Researcher: A tyrosine on an exposed strand marks this site on the target, a luciferase-like domain-containing protein from Actinomycetes.

The target sequence is MIVSGTVLDPGEARDCDRVREAIGPWRVVDWHNAYAQGGAEAVDALPGGLAWRESLEALAPEGERHLLTFDGHVTHLPDRDRRLLEHIDLTTMVGDAARVARQLSRLADAGFREVVYTPAGPDVARELRTFAAAYRQLTGQ

The starting minibinder is RPPLDIPIKVDPDGRPYVEIGPNARIDIEPDDPNNLYRLRVYPVDEDGDPIPDPDRLLFVIIFPAANVDLLEVIEVVIEAFFG

Co-folded model of the target and the binder:
Amino acid sequence: MIVSGTVLDPGEARDCDRVREAIGPWRVVDWHNAYAQGGAEAVDALPGGLAWRESLEALAPEGERHLLTFDGHVTHLPDRDRRLLEHIDLTTMVGDAARVARQLSRLADAGFREVVYTPAGPDVARELRTFAAAYRQLTGQ
Amino acid sequence: RPPLDIPIKVDPDGRPYVEIGPNARIDIEPDDPNNLYRLRVYPVDEDGDPIPDPDRLLFVIIFPAANVDLLEVIEVVIEAFFG
């Protein structure tokens, strides 16, 4: 089970800029895959996809566009990807520690044994510390 | 100052790993085509062999290689999950 999300600081809104930056690098991969696999028709059907494609194609001729499609892949957000942040859906793993712990408990109860955790954004260590703290609430540690 | 000396070991196949006391292990798997690291965190028996634990989620942590200090991430994983 692949999990992407962020644990909120006290009082932090689920839809704030930090949250979008923390989950964005993994979520924008949907646009990258749409373009790589289905070309203009597939990516233009996604919210913000036309503008994203036009920005990419302005930078490279057709034979070189595959070199730019995955720029920053899960590590950082090029400017064209950053414009997609207003279009991403929040994941179920965006919440305070108690909410994240409850979502992990649901995965365990559904029979998943392995969680593939994908911390991203500008402070991966912060993401790891807060996610692990939520997991320890689940285990009583 | 560095708070921990984390000895990265290498198995007979050349794969890096870290032992967490007698109870757990972190396998370090670079994914060079995607510019990522993959850490597999799992319990081990007294011989160092993986054991199933039905009461525990297993974690695979995937993070970017380019902007992240691998040793810092390993320290955080050890402190956060086992501290």

How do they meet?

Modeller: All structures and binding effects here are computed, not measured, and may be mistaken. That tyrosine is target Tyr117. With target Arg113 and Val115, it forms backbone hydrogen bonds to Leu58, Val60 and Ile62 on the binder's fifth strand. Alongside, the binder's helix lies against the target helix running from Val124 past Arg136.

Researcher: What does Leu58→Val + Glu79→Thr + Ala80→Glu do?

Modeller: Predicted affinity increases, making this mutant the current lead. Val58 keeps the strand pairing, and Thr79 has no lasting target contact. On the helix, Glu80 adds a salt bridge to target Arg136 and rests against Arg129. An acid plausibly suits those arginines, though the mutations share the credit.

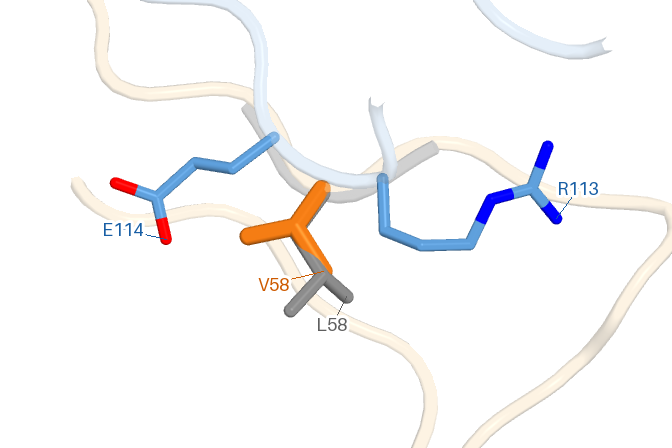
Leu58→Val beside target Arg113 and Glu114, with the old side chain gray, the new one orange and target residues blue. Here and below, any dashes link polar atoms that lie close in one sampled model; only those that persist from model to model count as bonds in the text.

Researcher: And Ile62→Met + Asn67→Ser?

Modeller: It comes out behind the current lead in the prediction. Met62 reaches beyond target Val116 to Trp26 and Thr118, but the shorter Ser67 loses a loop hydrogen bond to the backbone of target Thr75. That loss may outweigh the added packing.

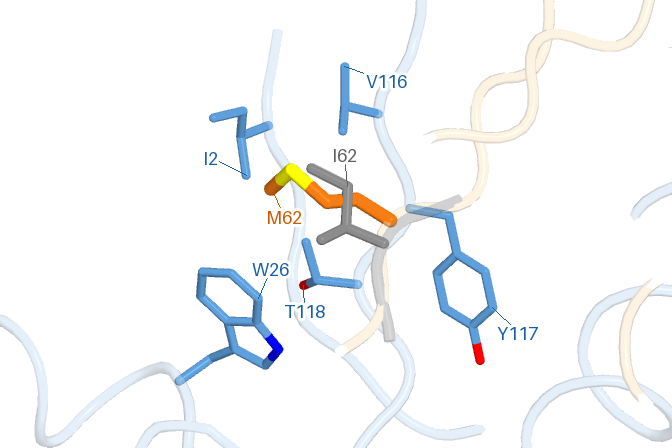
Ile62→Met with target Trp26, Val116 and Thr118.

Researcher: What about Arg40→Asn + Phe59→Tyr?

Modeller: Predicted affinity decreases. Neutral Asn40, on the fourth strand, gives up the salt bridge to target Glu114. Phe59 nestles against target Val115, Phe131 and Tyr135, whereas tyrosine only grazes Val115 and Tyr135. Either loss could be responsible.

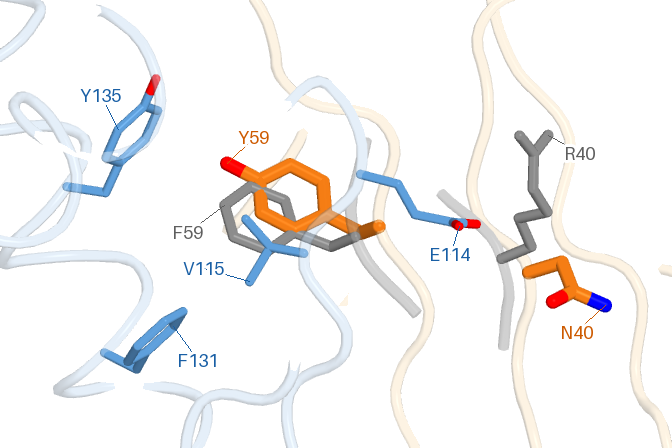
Arg40→Asn + Phe59→Tyr with target Glu114, Val115, Phe131 and Tyr135.

Researcher: How does Ile62→Phe + Val73→Tyr fare?

Modeller: It is strongly disfavored by the calculation. Ile62 touches target Val116, and Val73 on the helix touches target Leu128, but the mutant cannot be placed reliably, so its contacts are unknown. The rigid rings may be hard to accommodate.

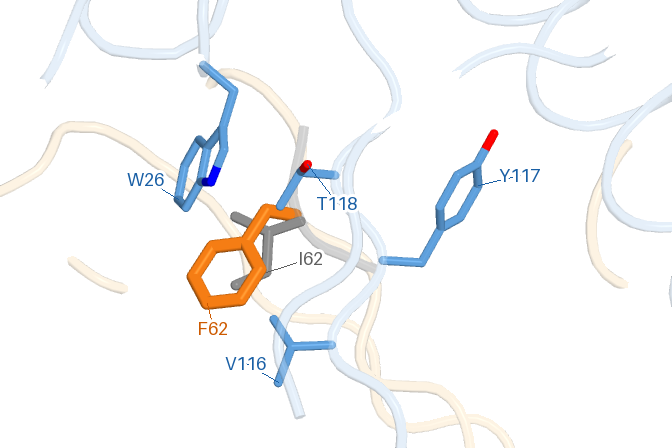
Ile62→Phe with target Trp26, Val116 and Tyr117.

Researcher: And Leu57→Asp + Glu80→Arg?

Modeller: The modelled interface deteriorates. Leu57, in the loop before the pairing strand, lies against target Ala108, Arg113 and Tyr135, and aspartate trades that packing for a salt bridge to Arg113. Arg80 loses the bridge to target Arg136 and brings positive charge near Arg129, which probably repels it.

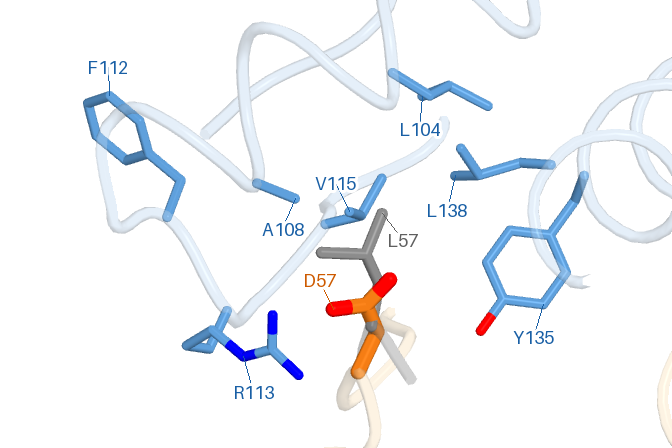
Leu57→Asp with target Ala108, Arg113 and Tyr135.

Researcher: What happens with Leu36→His + Leu57→Arg + Ile62→Asp?

Modeller: Predicted affinity is lower. His36, on the fourth strand, gains a hydrogen bond to target His73, and Arg57 bonds to the target backbone at Ala108 and Phe112. However, Arg57 leaves target Tyr135, and Asp62 no longer covers target Val116. The polar bonds seem a poor exchange for nonpolar packing.

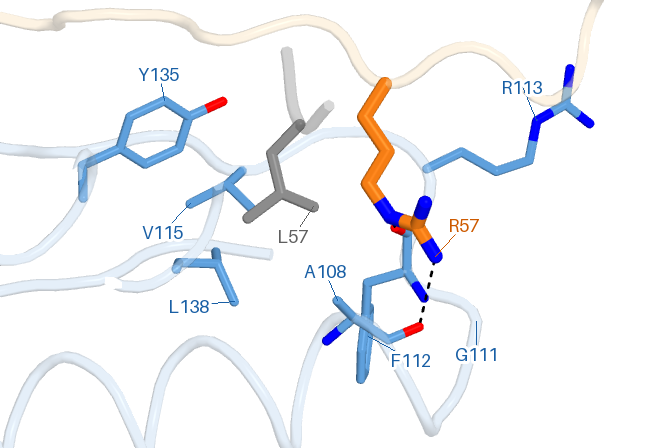
Leu57→Arg with target Ala108, Phe112 and Arg113.

Researcher: What about Val73→Met + Phe81→Leu?

Modeller: The modelled interface improves, and this becomes the current lead. Where valine meets only target Leu128, the longer, flexible Met73 also reaches Val124 and Ala125. Further along the helix, Leu81 keeps target Ala132 and Tyr135 but releases Phe131, and Glu80 loses its salt bridge. Methionine's reach is a plausible cause, though it is not isolated.

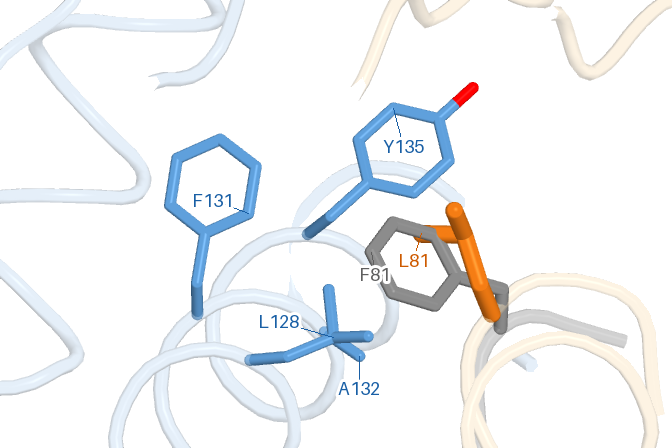
Phe81→Leu with target Phe131, Ala132 and Tyr135.

Researcher: And Asp55→Leu + Ile62→Thr?

Modeller: The calculation disfavors it. Loop residue Asp55 only brushes the target, and leucine there makes no lasting contact. Thr62 keeps the backbone bond to target Tyr117 and touches Trp26 but loses Val116, suggesting that a small polar side chain covers this patch less well.

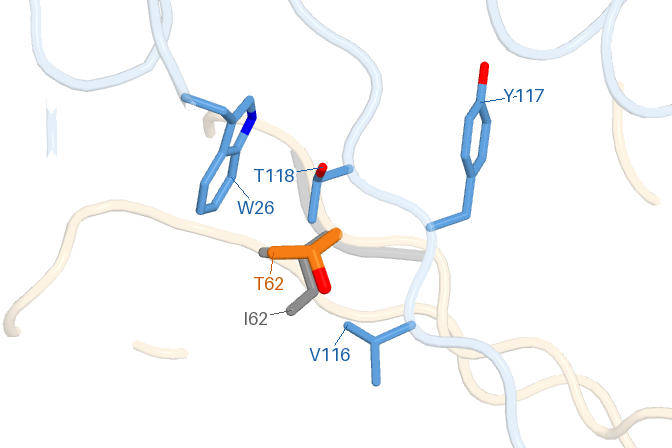
Ile62→Thr with target Trp26, Val116 and Tyr117.

Researcher: How about Pro52→Ile + Val68→Ala?

Modeller: Predicted affinity is essentially unchanged, so the current lead stays. Both positions are in loops. Residue 52 stays clear of the target, and alanine at 68 still touches target Val124, as valine does.

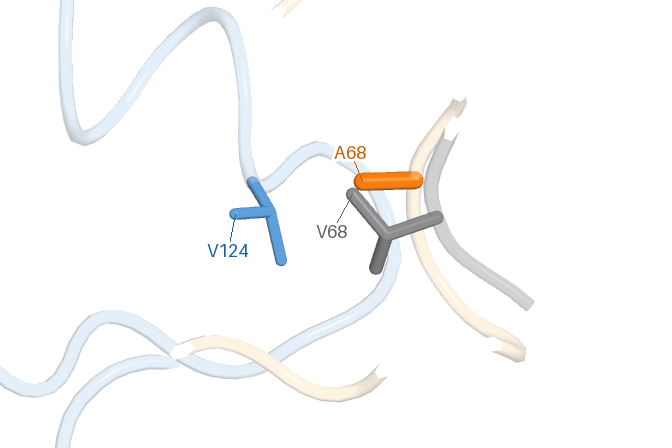
Val68→Ala with target Val124.

Researcher: What does Phe59→Val + Val68→Phe + Leu81→Tyr give?

Modeller: Predicted affinity decreases sharply. Val59 keeps target Tyr135 but no longer reaches Val115 or Phe131, while Phe68 and Tyr81 retain their predecessors' partners. A hydrophobic gap left by the missing ring at 59 is the likeliest explanation.

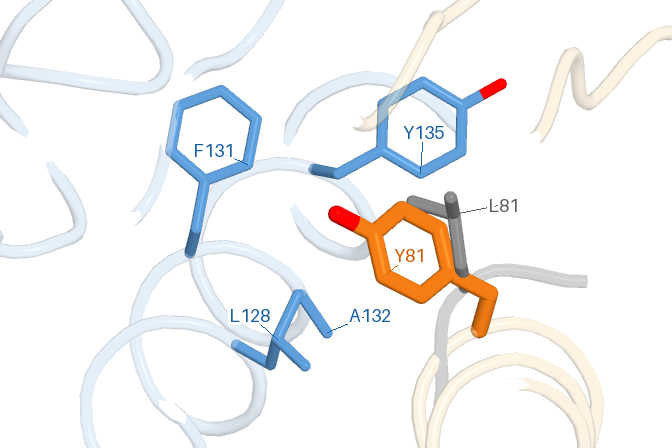
Leu81→Tyr with target Phe131, Ala132 and Tyr135.

Researcher: And Arg40→Lys + Leu57→Phe?

Modeller: It comes out level in the prediction and is not kept. Phe57 spreads onto target Leu104, Leu107, Ala108, Phe112 and Val115, but Lys40, despite its charge, fails to hold the salt bridge to target Glu114. Gain and loss may cancel.

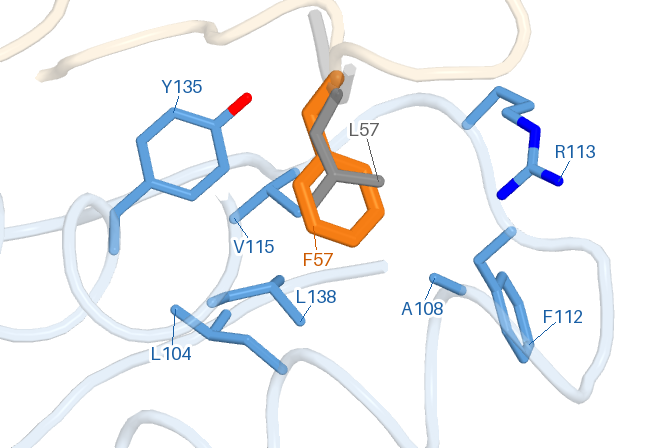
Leu57→Phe with target Leu104, Ala108 and Phe112.

Researcher: What about Pro52→Ile + Glu80→Gln?

Modeller: The calculation has no clear preference, so the current lead stands. Ile52 again stays off the target. Gln80 rests against target Arg129 as glutamate does and adds a backbone hydrogen bond to Arg136. Glu80 already lacks a steady salt bridge in this lead, perhaps explaining why its charge is dispensable.

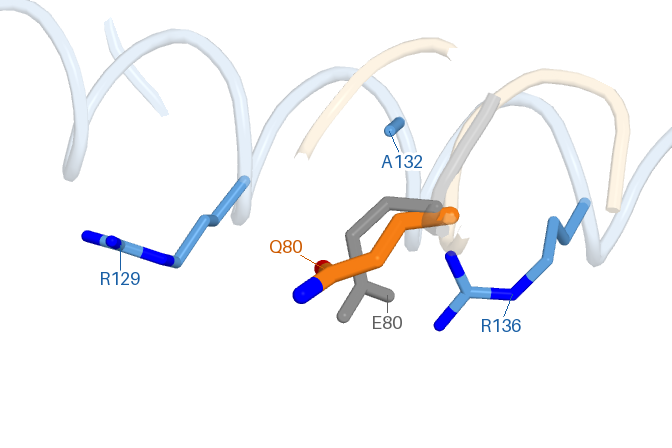
Glu80→Gln with target Arg129, Ala132 and Arg136.

Researcher: And Leu57→Met + Phe59→Tyr?

Modeller: This mutant comes out far behind in the prediction. Met57 gains target Val115 but loses both packing and a backbone hydrogen bond with Tyr135. Tyr59 keeps phenylalanine's neighbors, so any cost there may come from placing a hydroxyl in nonpolar surroundings.

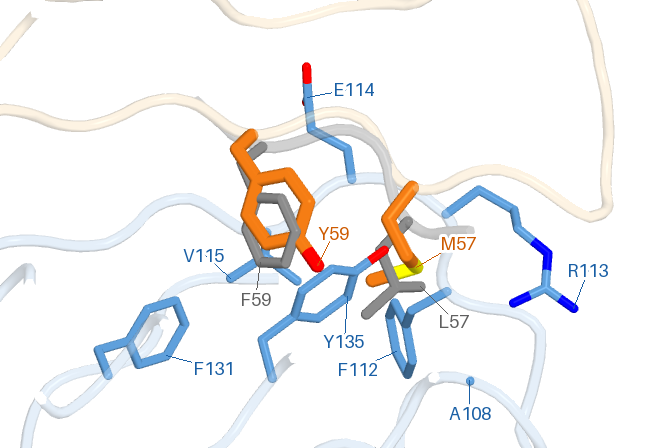
Leu57→Met + Phe59→Tyr with target Arg113, Val115, Phe131 and Tyr135.

Researcher: How does Ile51→Val + Met73→Phe do?

Modeller: Predicted affinity is lower. Loop position 51 is off the interface, and Phe73 meets the same target residues as methionine. Nearby, binder Ile61 loses target Leu128 and binder Glu72 loses target Ala125, so the stiff ring may disturb its neighbors. Other contacts form, however, leaving the cause uncertain.

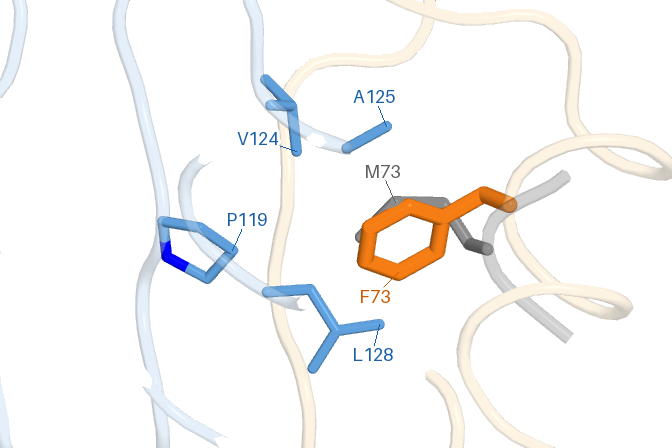
Met73→Phe with target Val124, Ala125 and Leu128.

Researcher: What about Ile62→Met + Gly83→Leu?

Modeller: It is favored by the calculation and becomes the current lead. Met62 keeps target Val116 and the backbone bond to Tyr117 while adding Trp26 and Thr118. Terminal Leu83, like glycine, only skims target Arg136. This points to methionine's wider packing and suggests that Ser67 was the earlier liability, though the surrounding design also differs.

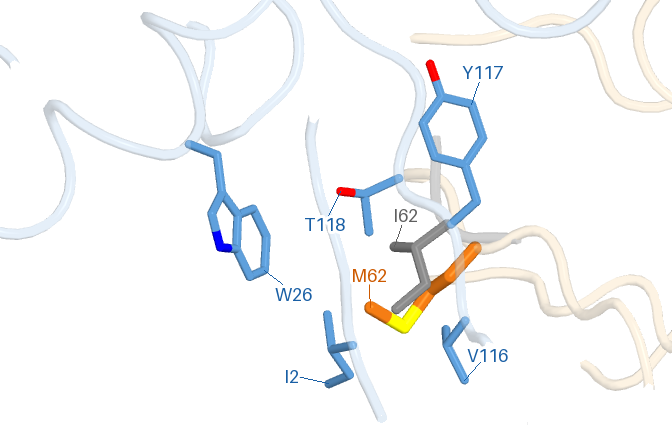
Ile62→Met with target Trp26, Val116, Tyr117 and Thr118.

Researcher: And Pro52→Ile + Asn67→His?

Modeller: Predicted affinity is higher, and both mutations join the current lead. Asn67 by now hardly reaches target Thr75, whereas the histidine ring settles against it. Ile52 makes no lasting contact and appears in two earlier neutral mutants, so His67 is the more probable contributor.

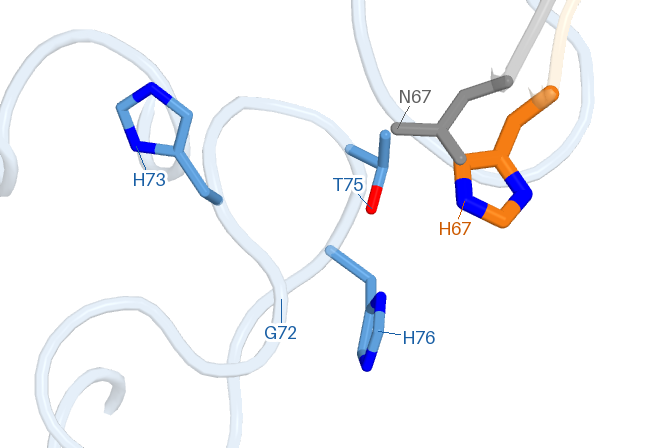
Asn67→His with target His73, Thr75 and His76.

Researcher: What happens with Val58→Ile + Phe59→Tyr + Phe82→Tyr?

Modeller: The modelled interface deteriorates badly. Ile58 preserves the strand pairing, and Tyr82, at the helix's end, loses only a glancing contact with target Arg136. Tyr59 loses target Leu128 and Phe131, again suggesting that a hydroxyl sits poorly in this hydrophobic pocket.

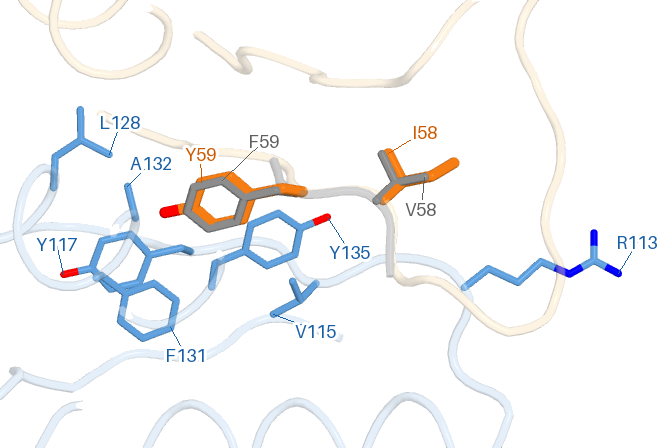
Val58→Ile + Phe59→Tyr with target Arg113, Leu128, Phe131 and Tyr135.

Researcher: And Val60→Leu + Leu83→Tyr?

Modeller: Predicted affinity is much lower. In mid-strand, Leu60 keeps the backbone bonds and target Val116 but loses Glu114, while Tyr83 leaves target Arg136. Binder Leu57 also shifts from target Leu104 and Phe112 toward Tyr135. Beta-branched valine may support the strand better, but the contacts do not fully explain so large a drop.

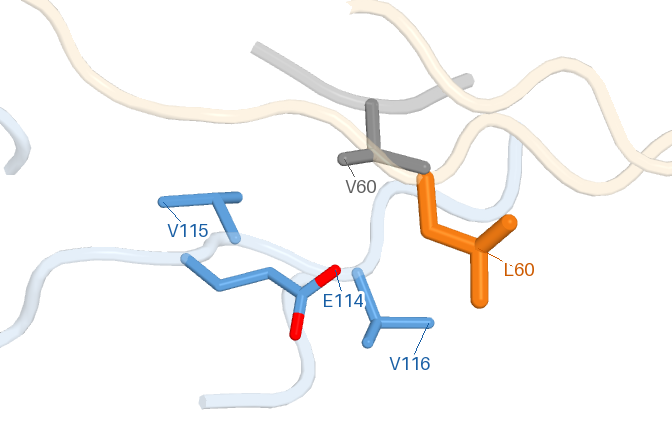
Val60→Leu with target Glu114, Val115 and Val116.

Researcher: Which design is best overall?

Modeller: The current lead, carrying Pro52→Ile + Leu58→Val + Ile62→Met + Asn67→His + Val73→Met + Glu79→Thr + Ala80→Glu + Phe81→Leu + Gly83→Leu. It comes out far ahead of the start in the prediction, with a confidently modelled interface.

Its sequence is RPPLDIPIKVDPDGRPYVEIGPNARIDIEPDDPNNLYRLRVYPVDEDGDPIIDPDRLVFVIMFPAAHVDLLEMIEVVITELFL

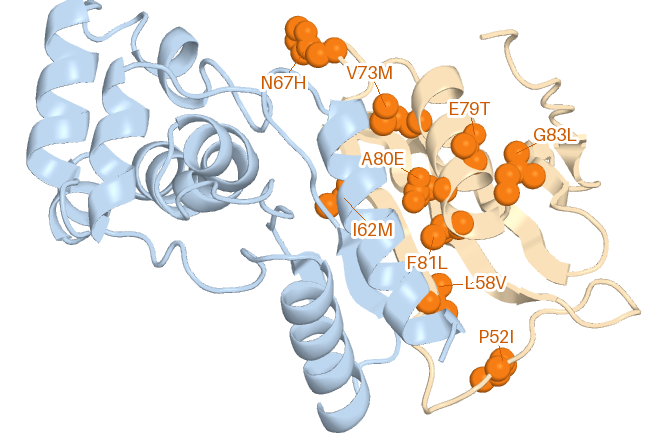
The final complex, with the target pale blue, the binder pale orange and side chains that differ from the start as orange spheres.

Researcher: So what does this target want from a binder?

Modeller: The predictions favor a strand whose positions 58, 60 and 62 pair with the target backbone from Arg113 to Tyr117, surrounded by nonpolar packing. They prefer leucine or possibly phenylalanine at binder position 57, phenylalanine at 59 against the target helix, valine at 60, and methionine at 62 reaching target Trp26. On the binder helix, flexible Met73 and nonpolar Leu81 suit the target surface from Val124 to Tyr135. Around the rim, they favor Arg40 opposite target Glu114, His67 against target Thr75, and glutamate or glutamine at 80 beside the target's arginines.

Since the mutations come in groups, each preference is an inference. The predictions argue most consistently against replacing Phe59, even with tyrosine. They also disfavor mutants with charge at 57, leucine at 60, small polar residues at 62, aromatic rings at 73 or arginine at 80.